# Fitting a minibinder to a TetR family regulator

How does a small helical protein grip a surface that mixes charge with nonpolar patches? That was the problem posed by this site on a TetR family transcriptional regulator from Nocardioides. Lysines and arginines shared the site with alanines and tyrosines, so a binder had to cover hydrophobic surface while leaving the charged groups either a partner or access to water.

The target sequence: MTPSDPIAAATPKGEATRRRIMEAAMTEFAQHGIAGARVDRIAAAASSNKAQLYAYFGSKDRLFDTVFRASLERIVEVVPISAEDLADWAVRLYDEYLAHPELIRLATWSRLERRPTGHLTEDRLDEAKLAAIASAQESGGIRALPGAEPFDVMAMVISMSMAWSPVSNVYAATAAEPARVHRQRRELLRESVRRVFSTDD

The starting design, a 76-residue minibinder: GPTPEEKRELLRRVEEANEASDEGNEEGDEELHQLILEIARMAAADGGDPEQVLIDLADELPDDYDAFVAALIAQI

The predicted pose of the binder on its target:
Amino acid sequence: MTPSDPIAAATPKGEATRRRIMEAAMTEFAQHGIAGARVDRIAAAASSNKAQLYAYFGSKDRLFDTVFRASLERIVEVVPISAEDLADWAVRLYDEYLAHPELIRLATWSRLERRPTGHLTEDRLDEAKLAAIASAQESGGIRALPGAEPFDVMAMVISMSMAWSPVSNVYAATAAEPARVHRQRRELLRESVRRVFSTDD
Amino acid sequence: GPTPEEKRELLRRVEEANEASDEGNEEGDEELHQLILEIARMAAADGGDPEQVLIDLADELPDDYDAFVAALIAQI
């Protein structure tokens, strides 16, 4: 897809303004949610204004969608699935949630305010992950469990990786906790995922 | 196109909505957004894209509310 199609007229100044608004918006939405976020605070934090914010993003709701989509695309890039080593993938997700809690906070706000049931994201974002899991199931890289659809496998591994995430309803961890504690959680997470899904005993 | 009087009224409504938005009023947020879109539709005329009008202005102008609004009104 070339940038010359829908919004290719962007200038270096315009791109810088968009980036500042996106960054400020991520902070505002992660902290205050969608309903609680204020466009005036976002614009001020971005050294911009509400009129130009609306010009680039349309509305507060569309701004949230843009920010959330970008965050989801980023985590797919930086934490690609290891379908034949789901335990490794789970541990890498654990680490990413601690390093950059903004994504899972945005996901939580989206769940609570926009999508209280069903899929949180469009299927296209998960297509590559589901295909990789399905392929690993066919090749024997994942333990055969009756009725385990690729989506259900993905959902279980992601949920296990979130056991102590910054938005956990049980214990919300922070990156500042002692390294020994994080090592122990990683070990438990890795072993648990391995016991459920690994073919190697 | 709109008369000078109609442009002044649009500007007044934009300023009023912006002020309400600054106070955290969600209805002010929505009104500001809709007014900006309304003016952009007028500026785009037949066959134009209102969103592209807004993007082009934002790309060309400093990050200054008064400058942006004045330029948008001047397009109609």
């Amino acid at each position: 897809m070339t940038p010359s199609d829908p919004i290719a007229a962007a200038t270096p100044k315009g791109e810088a303004t968009r980036r500042r608004i996106m960054e400020a918006a991520m902070t505002e939405f992660a902290q205050h949610g969608i309903a609680g976020a204020r466009v005036d605070r976002i614009a001020a934090a971005a050294s911009s204004n509400k009129a130009q914010l609306y010009a680039y993003f349309g509305s507060k709701d569309r701004l949230f969608d843009t920010v959330f989509r970008a965050s989801l695309e980023r985590i797919v890039e930086v934490v690609p699935i290891s379908a034949e080593d789901l335990a490794d993938w789970a541990v890498r997700l654990y680490d990413e949630y601690l390093a950059h809690p903004e994504l899972i906070r945005l996901a939580t706000w989206s769940r609570l305010e926009r999508r209280p049931t069903g899929h949180l994201t469009e299927d296209r974002l998960d297509e590559a992950k589901l295909a990789a899991i399905a392929s690993a199931q066919e090749s024997g890289g994942i333990r055969a469990l009756p009725g385990a659809e690729p989506f259900d496998v993905m959902a279980m591994v992601i949920s296990m990786s979130m056991a102590w995430s910054p938005v956990s309803n049980v214990y919300a961890a922070t990156a500042a906790e002692p390294a020994r504690v994080h090592r122990q959680r990683r070990e438990l997470l890795r072993e648990s995922v391995r016991r459920v899904f690994s073919t190697d005993d | 196109g709109p008369t000078p009087e109609e442009k002044r009224e649009l500007l007044r409504r934009v300023e009023e909505a912006n002020e309400a938005s600054d106070e955290g009023n969600e209805e002010g947020d929505e009104e500001l957004h809709q007014l900006i879109l309304e003016i952009a539709r007028m500026a785009a005329a037949d066959g134009g894209d209102p969103e592209q009008v807004l993007i082009d202005l934002a790309d060309e102008l400093p990050d200054d509310y008064d400058a942006f609004v004045a330029a948008l009104i001047a397009q109609i």

All structures and outcomes here were computed, and none was checked by experiment.

In the starting model, the binder's helix 1 met target K50, and helix 2 lay against target K50, A51 and Y54. Helix 3 ran past target A55 and Y56, the following loop reached target K13 and R20, and helix 4 covered target N49, A51 and Q52. In each trial, a script made changes to the working design, meaning the best design up to that point.

## Trial 1: E26D/D63E

The pair E26D/D63E was predicted to be strongly deleterious. In the loop before helix 4, the binder's D63 had formed salt bridges with target K13 and R20 and hydrogen bonds with target T17 and Q52. Glutamate kept none of these, making only a backbone hydrogen bond to target N49. On helix 2, D26 gained a salt bridge to target K60, but elsewhere the binder's E51 lost its bridge to target R62.

Glutamate's extra methylene probably spoiled the fit despite preserving the charge, although the two changes were not tested separately. The starting sequence remained the working design.

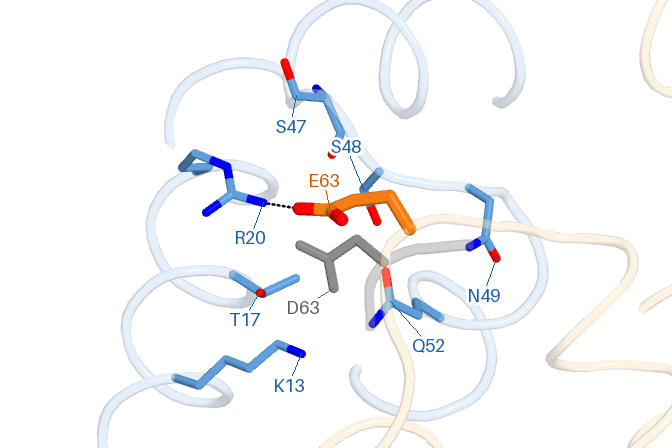
D63E near target K13, T17, R20, N49 and Q52, with the old side chain in gray, the new one in orange and target residues in blue. Each close-up shows one of several predicted models, with close polar atoms joined by dashes; some don't hold up in repeat predictions, and the text doesn't count them.

## Trial 2: N18E/Y65I

Computed binding fell sharply with N18E/Y65I. On helix 1, N18 had hydrogen-bonded to target K50 through both backbone and side chain, while Y65 on helix 4 had rested against target N49 and A51. The variant could not be placed reliably on the target, so there were no new contacts to interpret. An acid beside a lysine looks attractive on paper, but that was not enough to carry this pair, and neither change was kept.

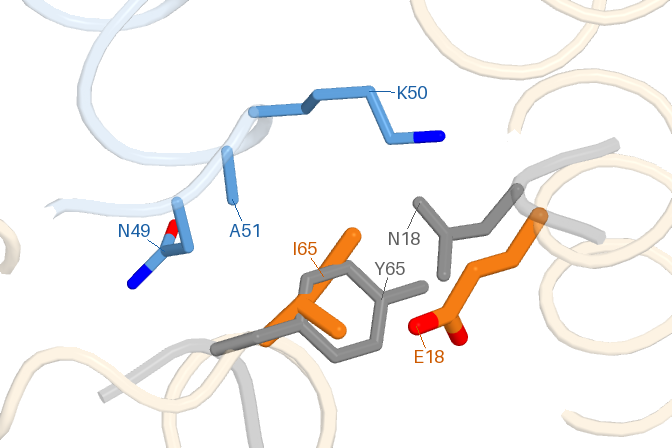
N18E and Y65I with target N49, K50 and A51.

## Trial 3: L37Y/Y65H

With L37Y/Y65H, the binder was predicted to bind more tightly. L37 on helix 2 had made no consistent contact, whereas tyrosine reached target G58 and hydrogen-bonded to the backbone of target Y54. On helix 4, the smaller H65 stayed against target N49 but gave up target A51. The binder's D59 and D63 also gained packing against target T11 and S48, respectively.

Tyrosine's longer reach and hydroxyl group offered a plausible explanation, though the credit could not be divided between the changes. Both entered the working design.

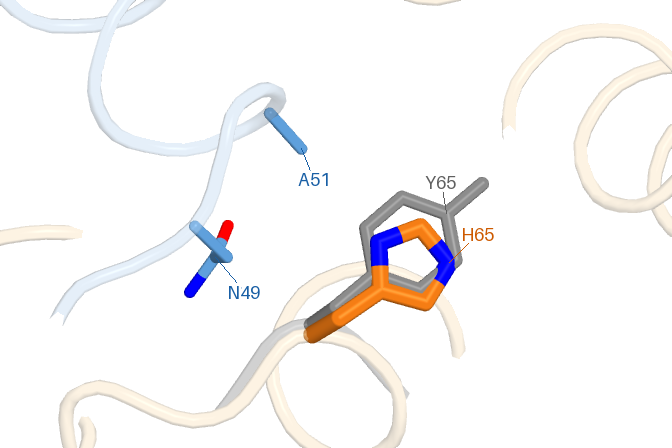
Y65H beside target N49 and A51.

## Trial 4: D22E/A58M

D22E/A58M brought a large predicted loss. D22 on helix 1 had formed a salt bridge with target K50. A58 on helix 3 had sat against target Y56, with its backbone hydrogen-bonded to target K13, Q52 and Y56. No dependable model of the new complex emerged. Methionine may have been too large where the backbone came so close, or the longer acid may have upset the salt bridge. Both changes were dropped.

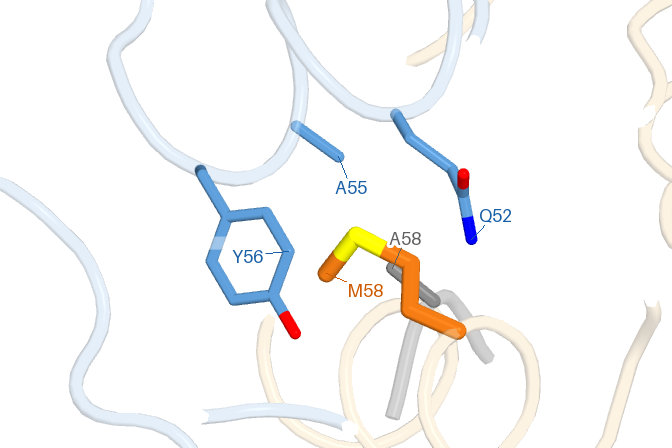
A58M with target Q52, A55 and Y56.

## Trial 5: L32M/H65Y

L32M/H65Y, which restored the original tyrosine on helix 4, was expected to hurt badly. On helix 2, M32 kept leucine's contacts with target K50 and Y54 and added target A51. Y65 held on to target N49 and also reached A51, while the binder's I36 lost its contact with that alanine.

Crowding around one small target residue may have displaced the isoleucine, but the contacts did not clearly account for so large a loss. The working design kept L32 and H65.

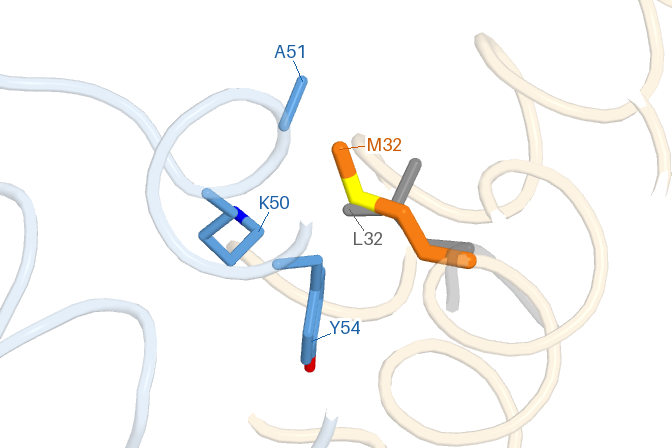
L32M among target K50, A51 and Y54.

## Trial 6: I55V

I55V was predicted to be neutral. The isoleucine on helix 3 had only grazed target R18, A55 and Y56, and valine settled against target Y56. Both side chains are branched and hydrophobic, and the missing carbon apparently mattered little. With no clear gain, I55 stayed.

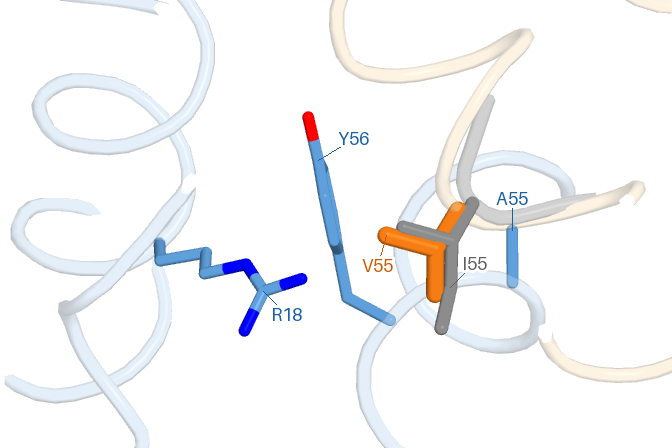
I55V near target R18, A55 and Y56.

## Trial 7: N18Q/G24M

The N18Q/G24M variant was predicted to bind far more weakly. It lengthened the helix 1 amide that had hydrogen-bonded to target K50 and added bulk at a loop glycine that had brushed target R38. Its position on the target was too uncertain to yield contacts. Glutamine could have misplaced the amide, or the loop could have needed glycine's flexibility. Neither change was carried forward.

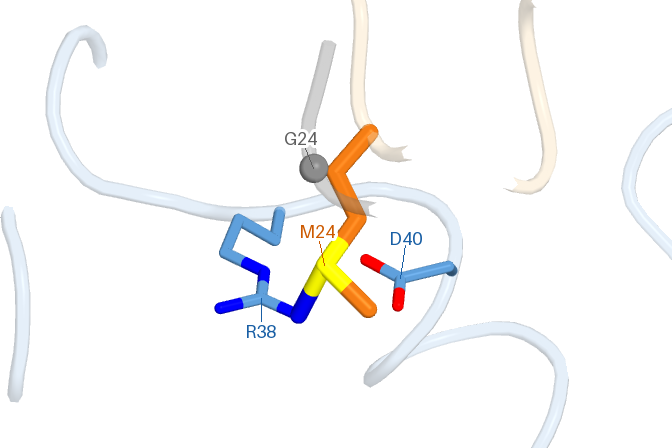
G24M with target R38 and D40.

## Trial 8: H33R

Computed binding went up with H33R. The histidine on helix 2 had touched target Y54, G58 and S59 and hydrogen-bonded to the backbone of G58. Arginine retained only the packing against target Y54 and S59.

The gain belonged to this single change, yet the contacts did not explain it. Arginine generally suits a helix better than histidine does, which may have contributed. R33 joined Y37 and H65 in the working design.

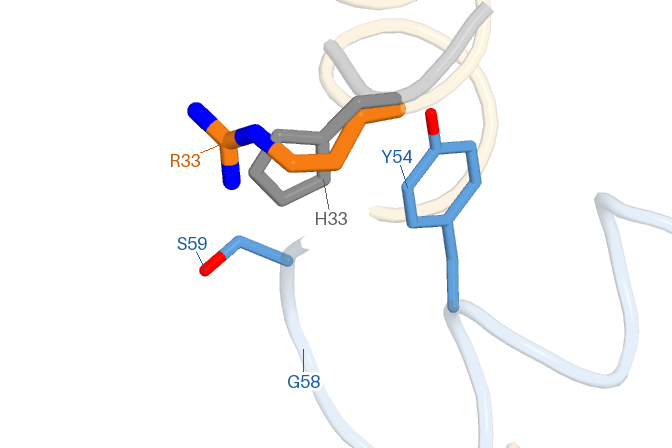
H33R alongside target Y54, G58 and S59.

## Trial 9: V69F

V69F was predicted to be deleterious. The valine on helix 4 had scarcely reached target A51, and phenylalanine made fuller contact with it. The binder's I36 also gained contact with target Y54, but its D63 stopped packing against target T17. The large ring may have nudged the neighboring loop out of its preferred fit. V69 was retained.

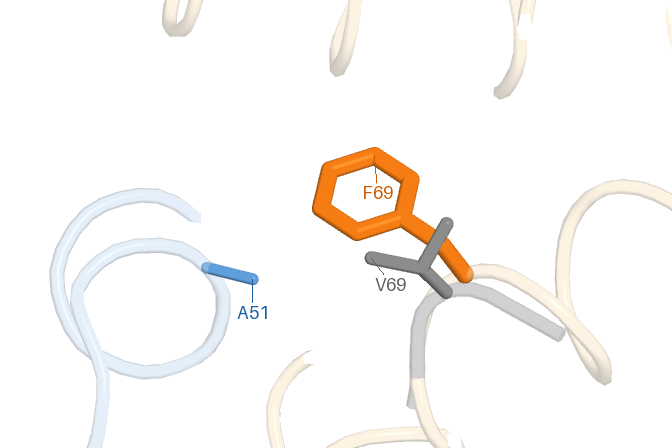
V69F next to target A51.

## Trial 10: E26K

The charge reversal E26K left computed binding about the same. On helix 2, glutamate had made only glancing contact with target A35. Lysine hydrogen-bonded to that residue's backbone, but also brought its positive charge close to target K60. The attraction and repulsion may have cancelled, and the working design kept E26.

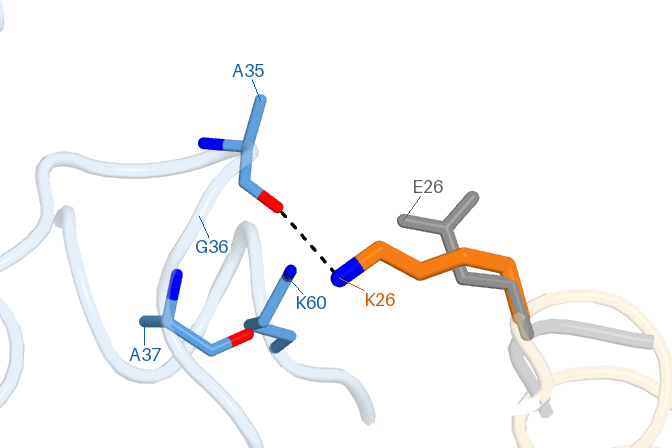
E26K near target A35, G36, A37 and K60.

## Trial 11: D22F/D29E

A steep predicted loss followed D22F/D29E. D22 on helix 1 had paired with target K50, and the backbone of D29 on helix 2 had hydrogen-bonded to target Y54. The variant had no reliable bound arrangement. Phenylalanine cannot form a salt bridge, which made D22F a natural suspect, but a contribution from D29E could not be excluded. Both aspartates stayed.

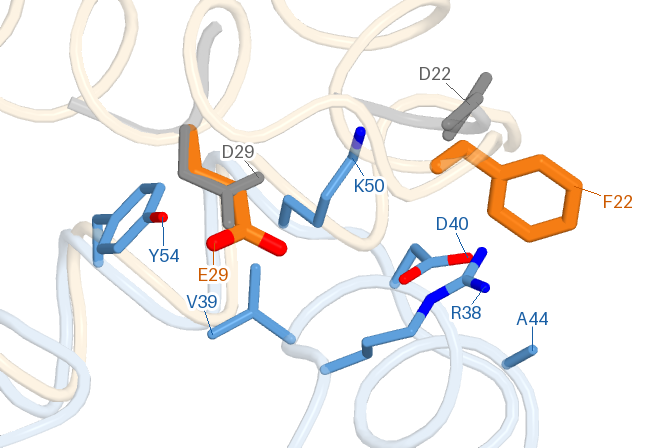
D22F and D29E, with the variant overlaid on the earlier design's pose, near target R38, D40, K50 and Y54.

## Trial 12: G24L

G24L was expected to hurt binding. Leucine lay against target R38, which the loop glycine had only skimmed, but the binder's Y37 lost its hydrogen bond to the backbone of target Y54. Glycine allows backbone angles that other residues resist, so replacing it may have shifted helix 2. That reading was also consistent with the earlier pair containing G24M. The glycine was kept.

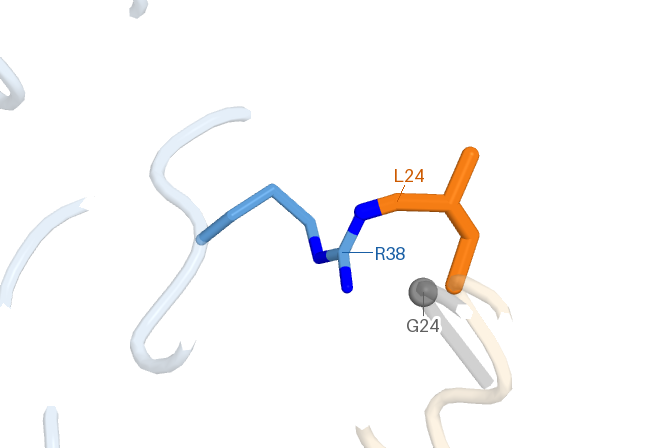
G24L beside target R38.

## Trial 13: D29S/A58G

Computed binding dropped a long way with D29S/A58G. On helix 2, serine preserved the backbone hydrogen bond to target Y54. On helix 3, glycine kept the backbone bond to target Q52 but lost those to target K13 and Y56, along with alanine's packing against Y56. The binder's D22 also ended up near the like charge of target D40.

These contacts suggested that alanine's methyl group had helped seat helix 3, although A58G was not tested alone. The pair was discarded.

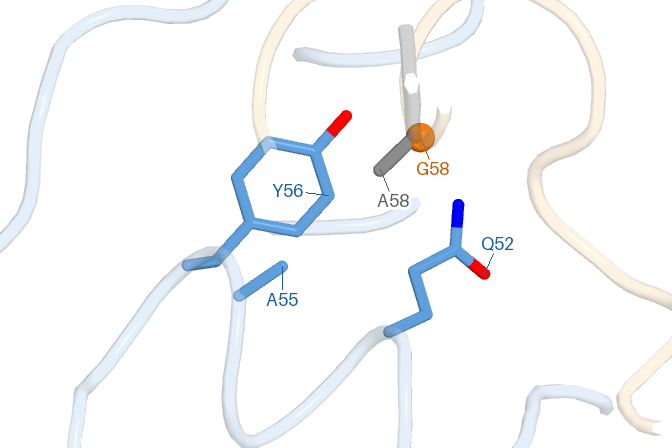
A58G with target Q52, A55 and Y56.

## Trial 14: E51L

E51L was predicted to weaken binding greatly. The glutamate on helix 3 had formed a salt bridge with target R62, and with leucine there the binder could not be positioned with confidence. The likeliest reading was that the arginine needed a charged partner, which a hydrocarbon side chain could not supply. E51 remained.

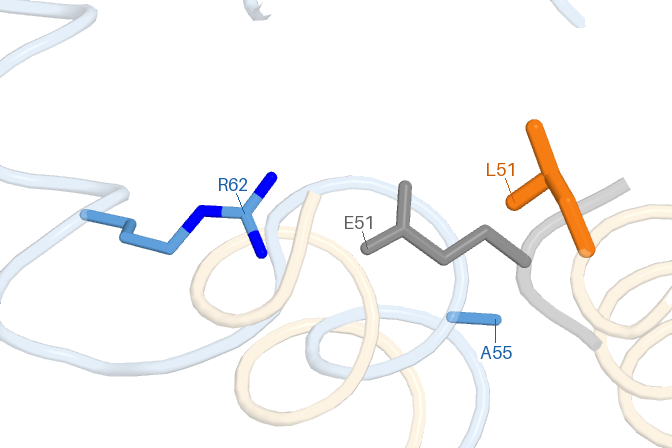
E51L, with the variant overlaid on the earlier design's pose, near target A55 and R62.

## Trial 15: A58K

For A58K, the prediction was a large loss. Alanine on helix 3 had fitted against target Y56 amid close backbone hydrogen bonds, and the lysine variant gave no trustworthy complex. A long, charged side chain probably had no room there. This single change agreed with the paired trials containing methionine and glycine in suggesting that alanine was about the size the position could use. It was not adopted.

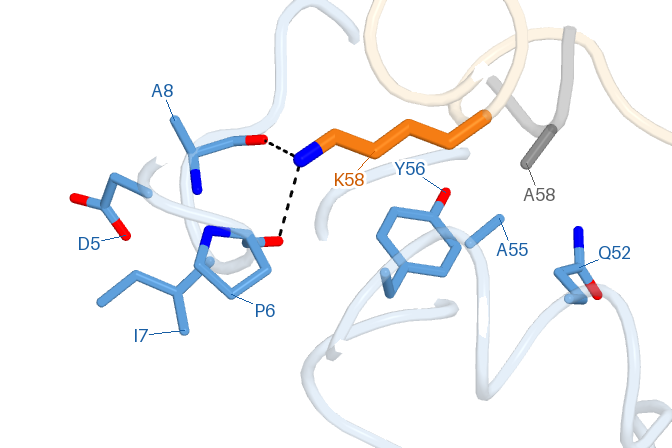
A58K with target D5, P6, I7, A8, Q52, A55 and Y56.

## The final design: H33R/L37Y/Y65H

The best design overall carried L37Y/Y65H from trial 3 and H33R from trial 8. It was predicted to bind far more tightly than the starting design, and its interface was modelled with confidence.

The final sequence: GPTPEEKRELLRRVEEANEASDEGNEEGDEELRQLIYEIARMAAADGGDPEQVLIDLADELPDDHDAFVAALIAQI

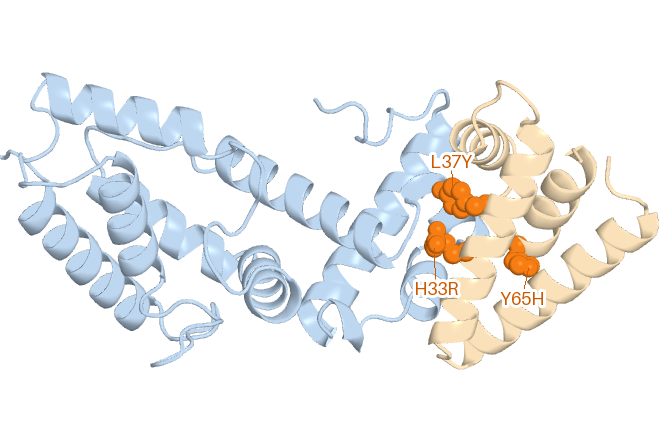
The whole final complex, with the target in pale blue, the binder in pale orange and the side chains changed by H33R/L37Y/Y65H as orange spheres.

## What this target wants from a binder

The predictions favored well-placed acids facing the target's positive charges. In the final model, the binder's D22 paired with target K50, E51 with target R62, D59 with target R18, and D63 with target K13 and R20. The evidence was most direct for E51, the only one of these changed alone. The binder's small polar N18 and S21 added hydrogen bonds to target K50.

For the nonpolar surface, the favored design placed hydrophobic L32, I36, L54, I55 and F68 over target A51, Y54, A55 and Y56, with valine tolerated at binder position 55. Alanine was preferred at binder position 58, where the backbone itself bonded to the target. The predictions also favored arginine at binder position 33, and tyrosine at 37 together with histidine at 65.

They argued against making the binder's E51 hydrophobic, resizing its A58, or adding bulk at its G24 or V69. Replacing its N18, D22, D29, L32 or D63 also looked risky, even with a similar residue, though that evidence came only from paired changes. Several larger side chains gained a contact while another was lost elsewhere and computed binding fell, so the predictions favored preserving the overall fit over simply touching more of the target.